Side-chain swaps in an antibody Fv against a Borreliella Erp protein

A site made of beta strands and their loops, with hydrophobic side chains lying among acidic and basic ones, asks a binder to cover nonpolar surface without burying unpaired charge. The target here is an Erp family outer-surface lipoprotein from Borreliella, possibly just one domain of it. All structures and binding effects below are model predictions, and experiments might disagree.

Target: MYILNIKKTNIGNWIDLGTLDLIKEEYSIVTDLNVGGHTARLFSVKESEINNFVNSMIRGGAFNADYYGYQEGEDYKIKNIETKIETINDSQFITFLGRDNTYAILLEEFKMNLKRI

Starting Fv: VH: QVHLVQSGSELKKPGASVKVSCKASGYTFTNQYIKWVRQAPGQGLEWMGWIHTGTGVPAYAQGFTGRFVFSLDTSVDTAFLEISSLKTEDTGIYYCATLFRVYTSSPGGSYEEKEVWGRGTLVTVSS VL: QSVLTQPPSASGTPGQSVNISCSGSSSDSKNYYIYWYQQLPGTAPKLLIYRNNKRPSGVPDRFSGSKSDTSASLAISGLRSEDEADYYCATFDFNLAAELFGGGTKLTVL

Co-folded model of the target and the binder:
Amino acid sequence: MYILNIKKTNIGNWIDLGTLDLIKEEYSIVTDLNVGGHTARLFSVKESEINNFVNSMIRGGAFNADYYGYQEGEDYKIKNIETKIETINDSQFITFLGRDNTYAILLEEFKMNLKRI
Amino acid sequence: QVHLVQSGSELKKPGASVKVSCKASGYTFTNQYIKWVRQAPGQGLEWMGWIHTGTGVPAYAQGFTGRFVFSLDTSVDTAFLEISSLKTEDTGIYYCATLFRVYTSSPGGSYEEKEVWGRGTLVTVSS
Amino acid sequence: QSVLTQPPSASGTPGQSVNISCSGSSSDSKNYYIYWYQQLPGTAPKLLIYRNNKRPSGVPDRFSGSKSDTSASLAISGLRSEDEADYYCATFDFNLAAELFGGGTKLTVL
Repeated sequence: MYILNIKKTNIGNWIDLGTLDLIKEEYSIVTDLNVGGHTARLFSVKESEINNFVNSMIRGGAFNADYYGYQEGEDYKIKNIETKIETINDSQFITFLGRDNTYAILLEEFKMNLKRI
Repeated sequence: QVHLVQSGSELKKPGASVKVSCKASGYTFTNQYIKWVRQAPGQGLEWMGWIHTGTGVPAYAQGFTGRFVFSLDTSVDTAFLEISSLKTEDTGIYYCATLFRVYTSSPGGSYEEKEVWGRGTLVTVSS
Repeated sequence: QSVLTQPPSASGTPGQSVNISCSGSSSDSKNYYIYWYQQLPGTAPKLLIYRNNKRPSGVPDRFSGSKSDTSASLAISGLRSEDEADYYCATFDFNLAAELFGGGTKLTVL
């Protein structure tokens, strides 16, 4: 399990939200949002989409995910998630739309965890 | 066993300050969240906010952004709630609690959620 | 901001089943996890149900939770006198990073 700090938009600003926990399974990557000790499934990436996911996170792009968006259980929608690389206060961030917010993850933090995988 | 031990009852006058402690034991204190919950006499539970024990970053509920301060002393695994400029309506029981996951196997496997509460600290504010 | 509505009271006799409802705004299509807490007189709240329908270890299976799109329910079967307590639903808003308690339901066992 790999833990990434995640921010959200708040009226033109970025604020700390919590963590995005990445769990590598045999045939997928699962992501959980952890805020205030509460955990919810955000999305999962099937094996066929893992390369698109990684490339989209590193360079910007898109990947298909099983998107739960804080829903319980195995109820999900297939969603095409678009990512961008944005510079915020001299640091590069991966940004993507969530259910109610735009999220941001530090690019170098993602790359460091990718090396450990 | 995870335990949260809260400081004892406080009797204060309006305008004073109080500092309630919540000492954690039985787990690694960092990378957790301690939440604070108020219960006025005869009333329901009211979420006040939380503090992240690893970063020290607090979040406050609406209505608790002024006179209420969460803090930590990680050298003794303790969270604090400080209330300044006490008012009679601050009378109540103040709980700390922590919600966490317990994996029954590997981190990618099954888990249950557990929540541990302190027994509460009664703060009485009267003239 | 969402509001969680519970009946202020509920009652039953020993051996019966009771349901305690918890509803959010009917116009809110967001799906949240629902948590249930039991507060026995003079004690701290205890987590009874997490993530809509899961029981922590040590909670009897006569307590069960369910959730639909806009409401949730705590069911207590085989009601006992020691179940006389206040019951709170709660939800967590991942957008606001905020927890919200319902107003509570006082359960009386007659």

Numbering runs sequentially along each chain. Binder residues are marked HC (heavy chain) or LC (light chain), and unmarked residues are the target's. The template is the best design so far, initially the starting Fv.

In trial 1, LC N53->H/F94->V/L96->W/E99->T is predicted to be harmful. No reliable pose emerges. LC F94, in CDR-L3, normally rests against L33, V35, H38, T39, A40 and Y70, whereas the other replaced residues contribute little contact. Valine's shorter reach is a plausible cause.

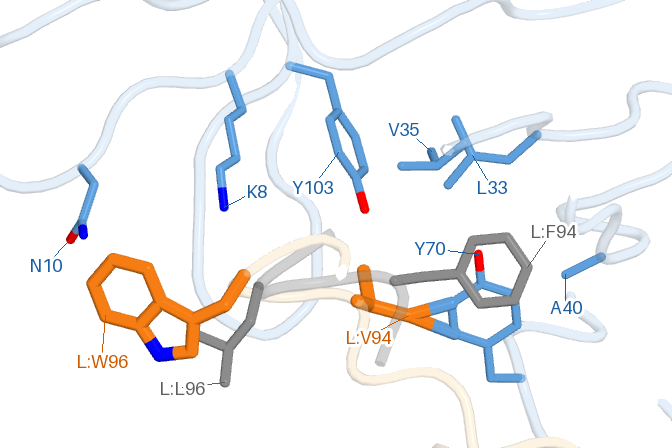
LC F94->V/L96->W with target K8, L33, V35, A40 and Y70, showing old side chains in gray, new ones in orange and target residues in blue. Each close-up shows one of several predicted models, with close polar atoms joined by dashes; only those that persist from model to model count as bonds in the text.

Trial 2, HC L99->I with LC N95->S, is predicted to be neutral, so the template stays. Isoleucine lies against G37 and H38 as leucine does. Serine, also small and polar, preserves the backbone hydrogen bond to K8, the contact with D100 and the hydrogen bond to N101.

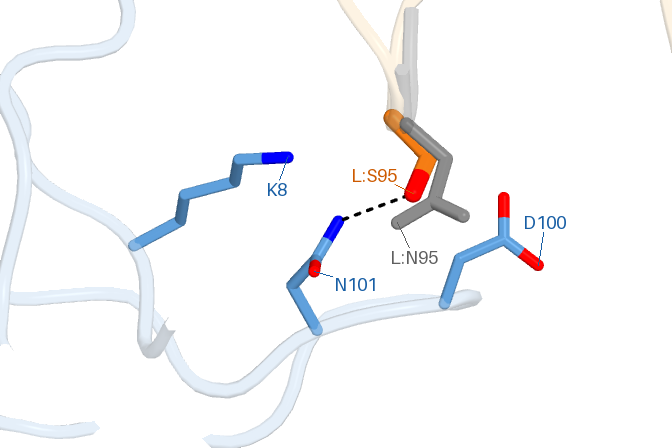
LC N95->S with target K8, D100 and N101.

For trial 3, HC G108->Y with LC N31->G is predicted to be beneficial and becomes the template. The contacts do not explain why: the CDR-H3 tyrosine only grazes E25, and the CDR-L1 glycine trades a backbone hydrogen bond to R99 for faint contact with Y70 and Q71.

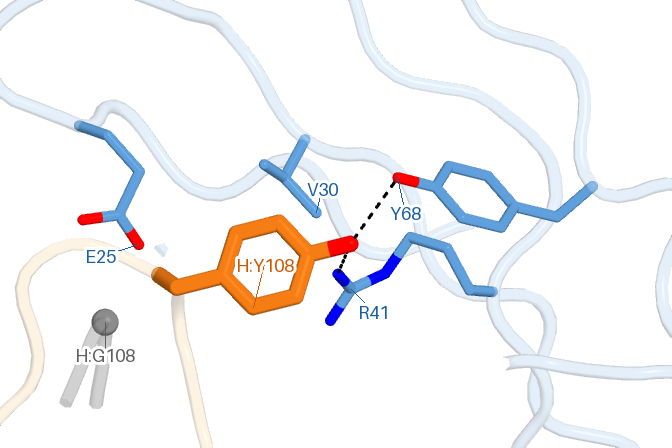
HC G108->Y with target E25, V30 and R41, the old binder laid onto the new pose.

Trial 4 combines HC P107->V with LC F92->R and is predicted to be severely deleterious. The pose becomes uncertain. HC P107 has no lasting contact to lose, but LC F92 covers V35 and H38, where a charged arginine probably substitutes poorly for an aromatic ring.

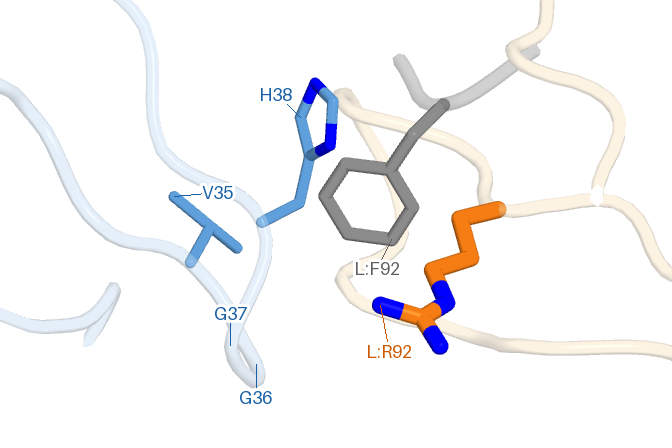
LC F92->R with target V35, G36, G37 and H38.

HC Y108->V/G109->A/E113->L with LC F94->G, trial 5, is predicted to be harmful. HC A109 gains packing on I23, E25 and V30 and backbone hydrogen bonds to E25 and R41, while LC E99 bonds to H38. However, LC G94 merely brushes Y70, and losing the ring's broad coverage likely outweighs those gains.

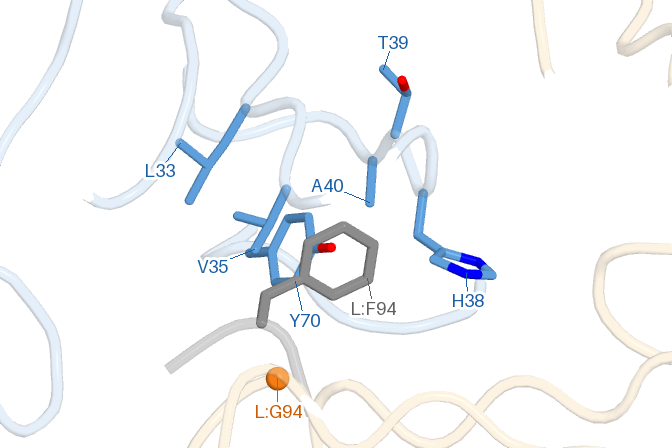
LC F94->G with target L33, V35, H38, T39, A40 and Y70.

In trial 6, HC Y33->R with LC L96->N is predicted to be very harmful. No dependable pose is found. LC L96 has no stable contact, while HC Y33, in CDR-H1, lies on G36 and G37. Glycines expose flat backbone, which presumably suits a ring better than a flexible cation.

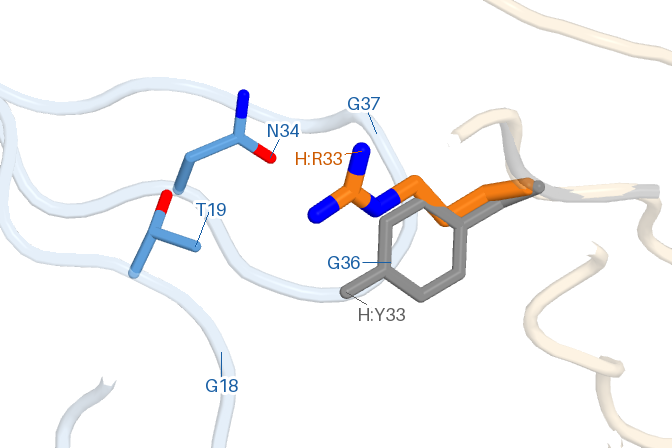
HC Y33->R with target N34, G36 and G37, the variant laid onto the earlier design's pose.

Trial 7, HC G109->L with LC Y32->E, is predicted to be harmless but is not kept. The leucine only skims E25 and R41, and neither LC residue at 32 engages the target. A new hydrogen bond from LC N95 to D100 brings no evident benefit.

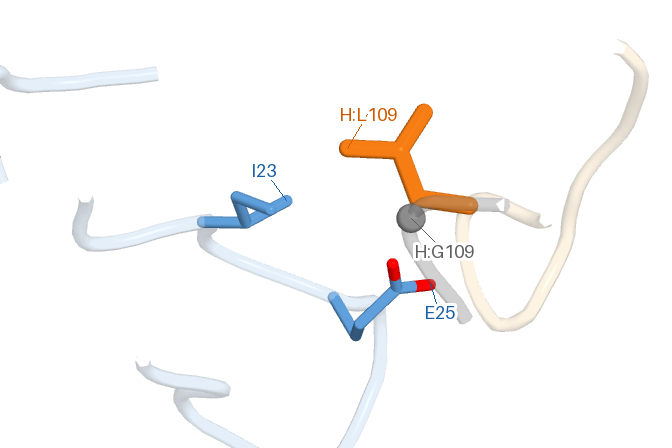
HC G109->L with target I23 and E25.

The swaps of trial 8, HC P107->L/Y111->K with LC S27->R/G31->Y, are predicted to be deleterious. HC Y111 rests on T39; its lysine replacement forms a salt bridge with D32 but also approaches R41, so repulsion may offset the attraction. LC Y31 adds packing on Q71 and R99, and the other two positions stay out of contact.

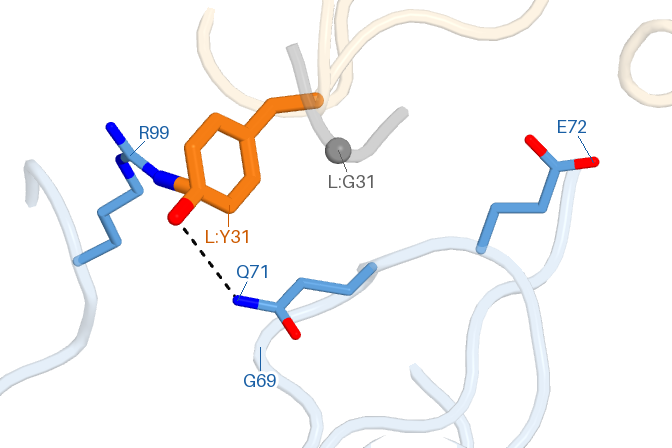
LC G31->Y with target Q71, E72 and R99.

Trial 9 pairs HC P107->G with LC Y33->W and is predicted to be neutral, leaving the template unchanged. Tryptophan retains tyrosine's contact with A40, reaches Y70, Q71 and E72, and hydrogen bonds to the T39 backbone. LC K54 also pairs with E72. A larger ring apparently fits, without a net gain.

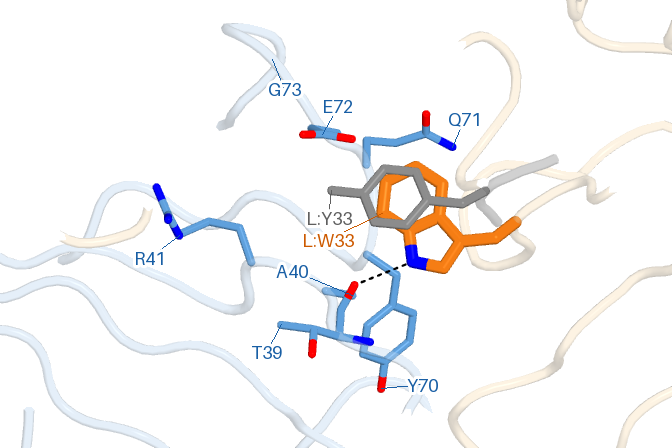
LC Y33->W with target T39, A40, Y70, Q71 and E72.

In trial 10, HC L99->M/S106->R with LC Y32->L/N95->R is predicted to be harmful. Methionine keeps H38 but loses G37. LC R95 leans on Y70 and D100 without asparagine's hydrogen bonds to K8 and N101, and its charge may be unwelcome near K8. The remaining swaps make no stable contact.

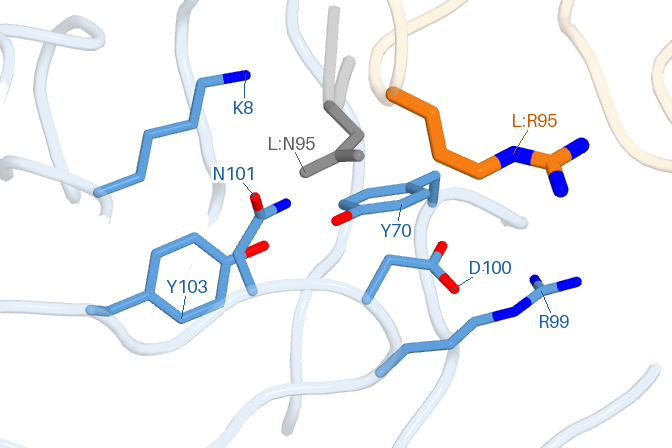
LC N95->R with target K8, Y70, D100 and N101.

Trial 11, HC Y103->Q/Y111->N with LC Y33->A/F94->P, is predicted to be strongly deleterious. Every swap removes an aromatic ring. Packing fades between HC 103 and M1, HC 111 and T39, and LC 33 and A40, while LC P94 holds only Y70. The damage cannot be assigned to any single swap.

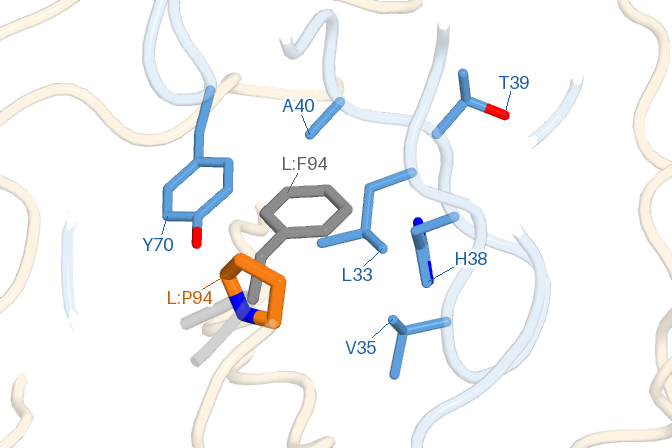
LC F94->P with target L33, V35, H38, T39, A40 and Y70.

For trial 12, HC K114->F with LC L96->K is predicted to be helpful, and both swaps enter the template. The phenylalanine is out of contact and the lysine only grazes K8, so any effect is probably indirect. HC Y103 gains a hydrogen bond to D32, while HC L99 leaves G37 and LC Y35 loses its hydrogen bond to H38.

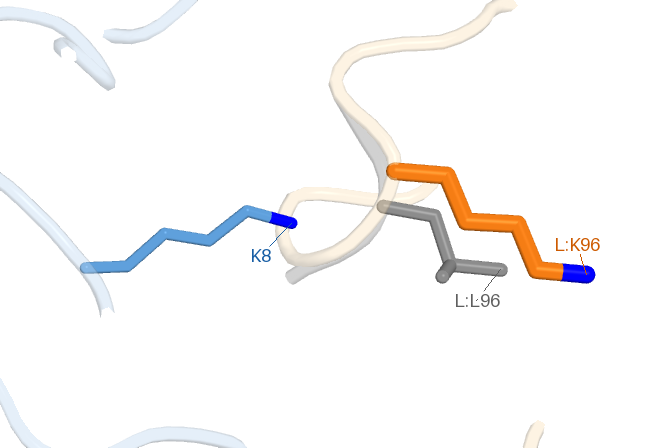
LC L96->K with target K8.

HC I34->M/E112->I with LC N95->G/A97->E, trial 13, is predicted to be beneficial and is carried forward. LC G95 gives up the hydrogen bonds to K8 and N101, but LC E97 forms a salt bridge with K8 and packs against K8, L17 and V35, where alanine only brushes V35. LC Y32 also settles on R99. With neither HC swap touching the target, the glutamate is a likely contributor, though it is not tested alone.

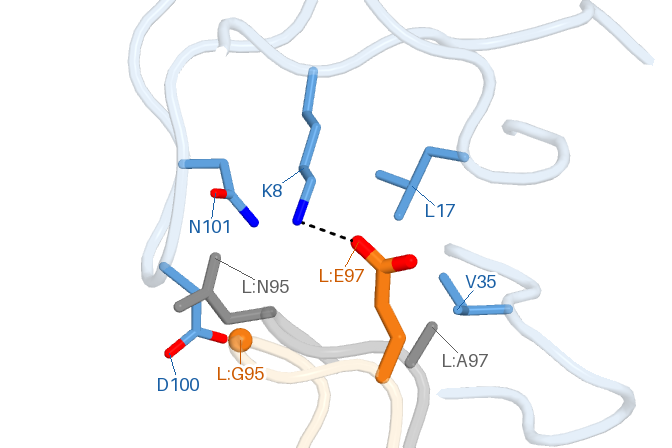
LC N95->G/A97->E with target K8, L17, V35, D100 and N101.

Trial 14, HC P107->I with LC G31->I, is predicted to be deleterious. HC 107 grazes E25 either way. In this template LC G31 makes a backbone hydrogen bond to R99, which isoleucine loses, and LC Y32 shifts its hydrogen bond from D100 to R99. A bulky residue may disturb how CDR-L1 sits.

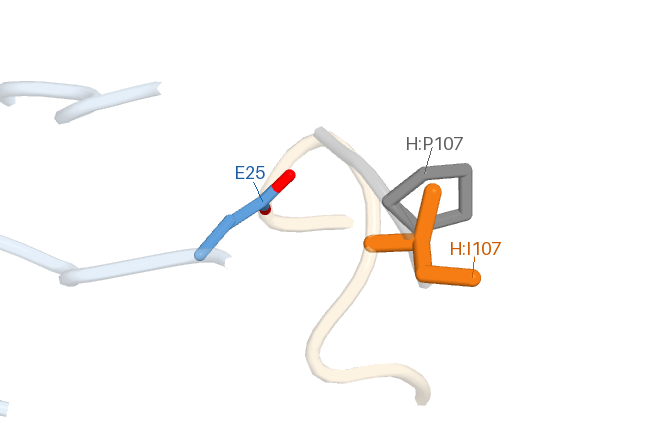
HC P107->I with target E25.

In trial 15, HC L99->H/P107->S with LC K30->H/E99->T is predicted to be harmful. HC H99 loosens the packing on H38, and CDR-H3 loses hydrogen bonds from HC Y103 to D32, HC G109 to R41 and HC Y111 to T39. New bonds to H38 from HC K35 and LC Y35 apparently do not compensate.

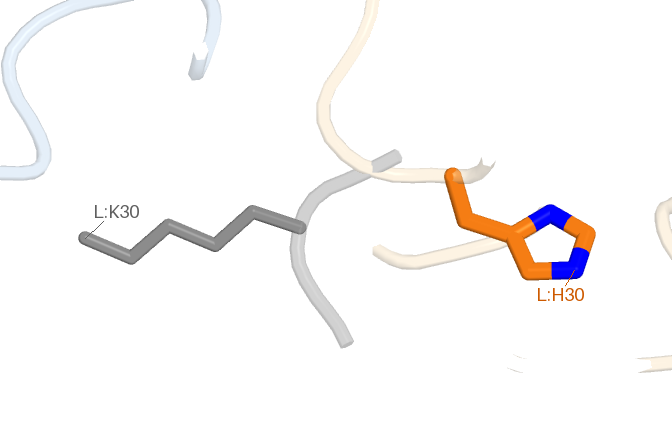
LC K30->H, the old binder laid onto the new pose, with no target residue close enough to draw.

The best design is that of trial 13, carrying HC I34->M/G108->Y/E112->I/K114->F and LC N31->G/N95->G/L96->K/A97->E. It is predicted to be far better than the start, with moderate confidence in its interface.

Final Fv: VH: QVHLVQSGSELKKPGASVKVSCKASGYTFTNQYMKWVRQAPGQGLEWMGWIHTGTGVPAYAQGFTGRFVFSLDTSVDTAFLEISSLKTEDTGIYYCATLFRVYTSSPYGSYIEFEVWGRGTLVTVSS VL: QSVLTQPPSASGTPGQSVNISCSGSSSDSKGYYIYWYQQLPGTAPKLLIYRNNKRPSGVPDRFSGSKSDTSASLAISGLRSEDEADYYCATFDFGKEAELFGGGTKLTVL

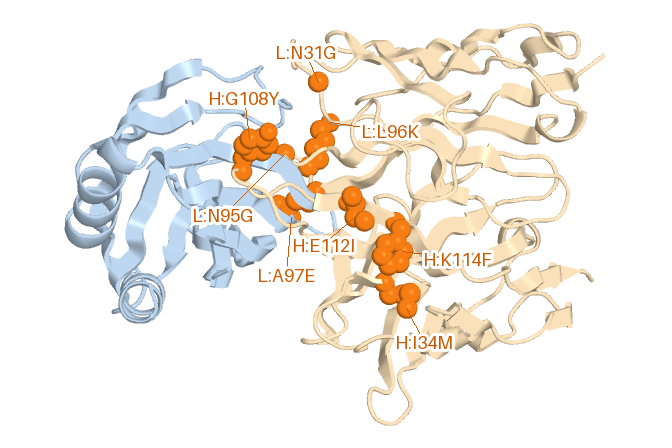
The final complex, with the target pale blue, the binder pale orange and side chains that differ from the start as orange spheres.

The predictions favor aromatic coverage of the stretch from L33 to A40: phenylalanines at LC 92 and 94, tyrosine at HC 33 over G36 and G37, and tyrosine or tryptophan at LC 33. Leucine or isoleucine suits HC 99 beside H38, and tyrosines at HC 103 and 111 combine packing with hydrogen bonds to D32 and T39. Around this core, the best model pairs LC E97 with K8, HC R101 with D21, LC D28 with R99, and LC R51 and K54 with E72.

Since swaps always come in groups, the preferences at individual positions remain inferences. The models argue against shrinking the central rings or replacing them with cations, placing positive charge near R41, and putting bulky side chains at LC 31 or 95.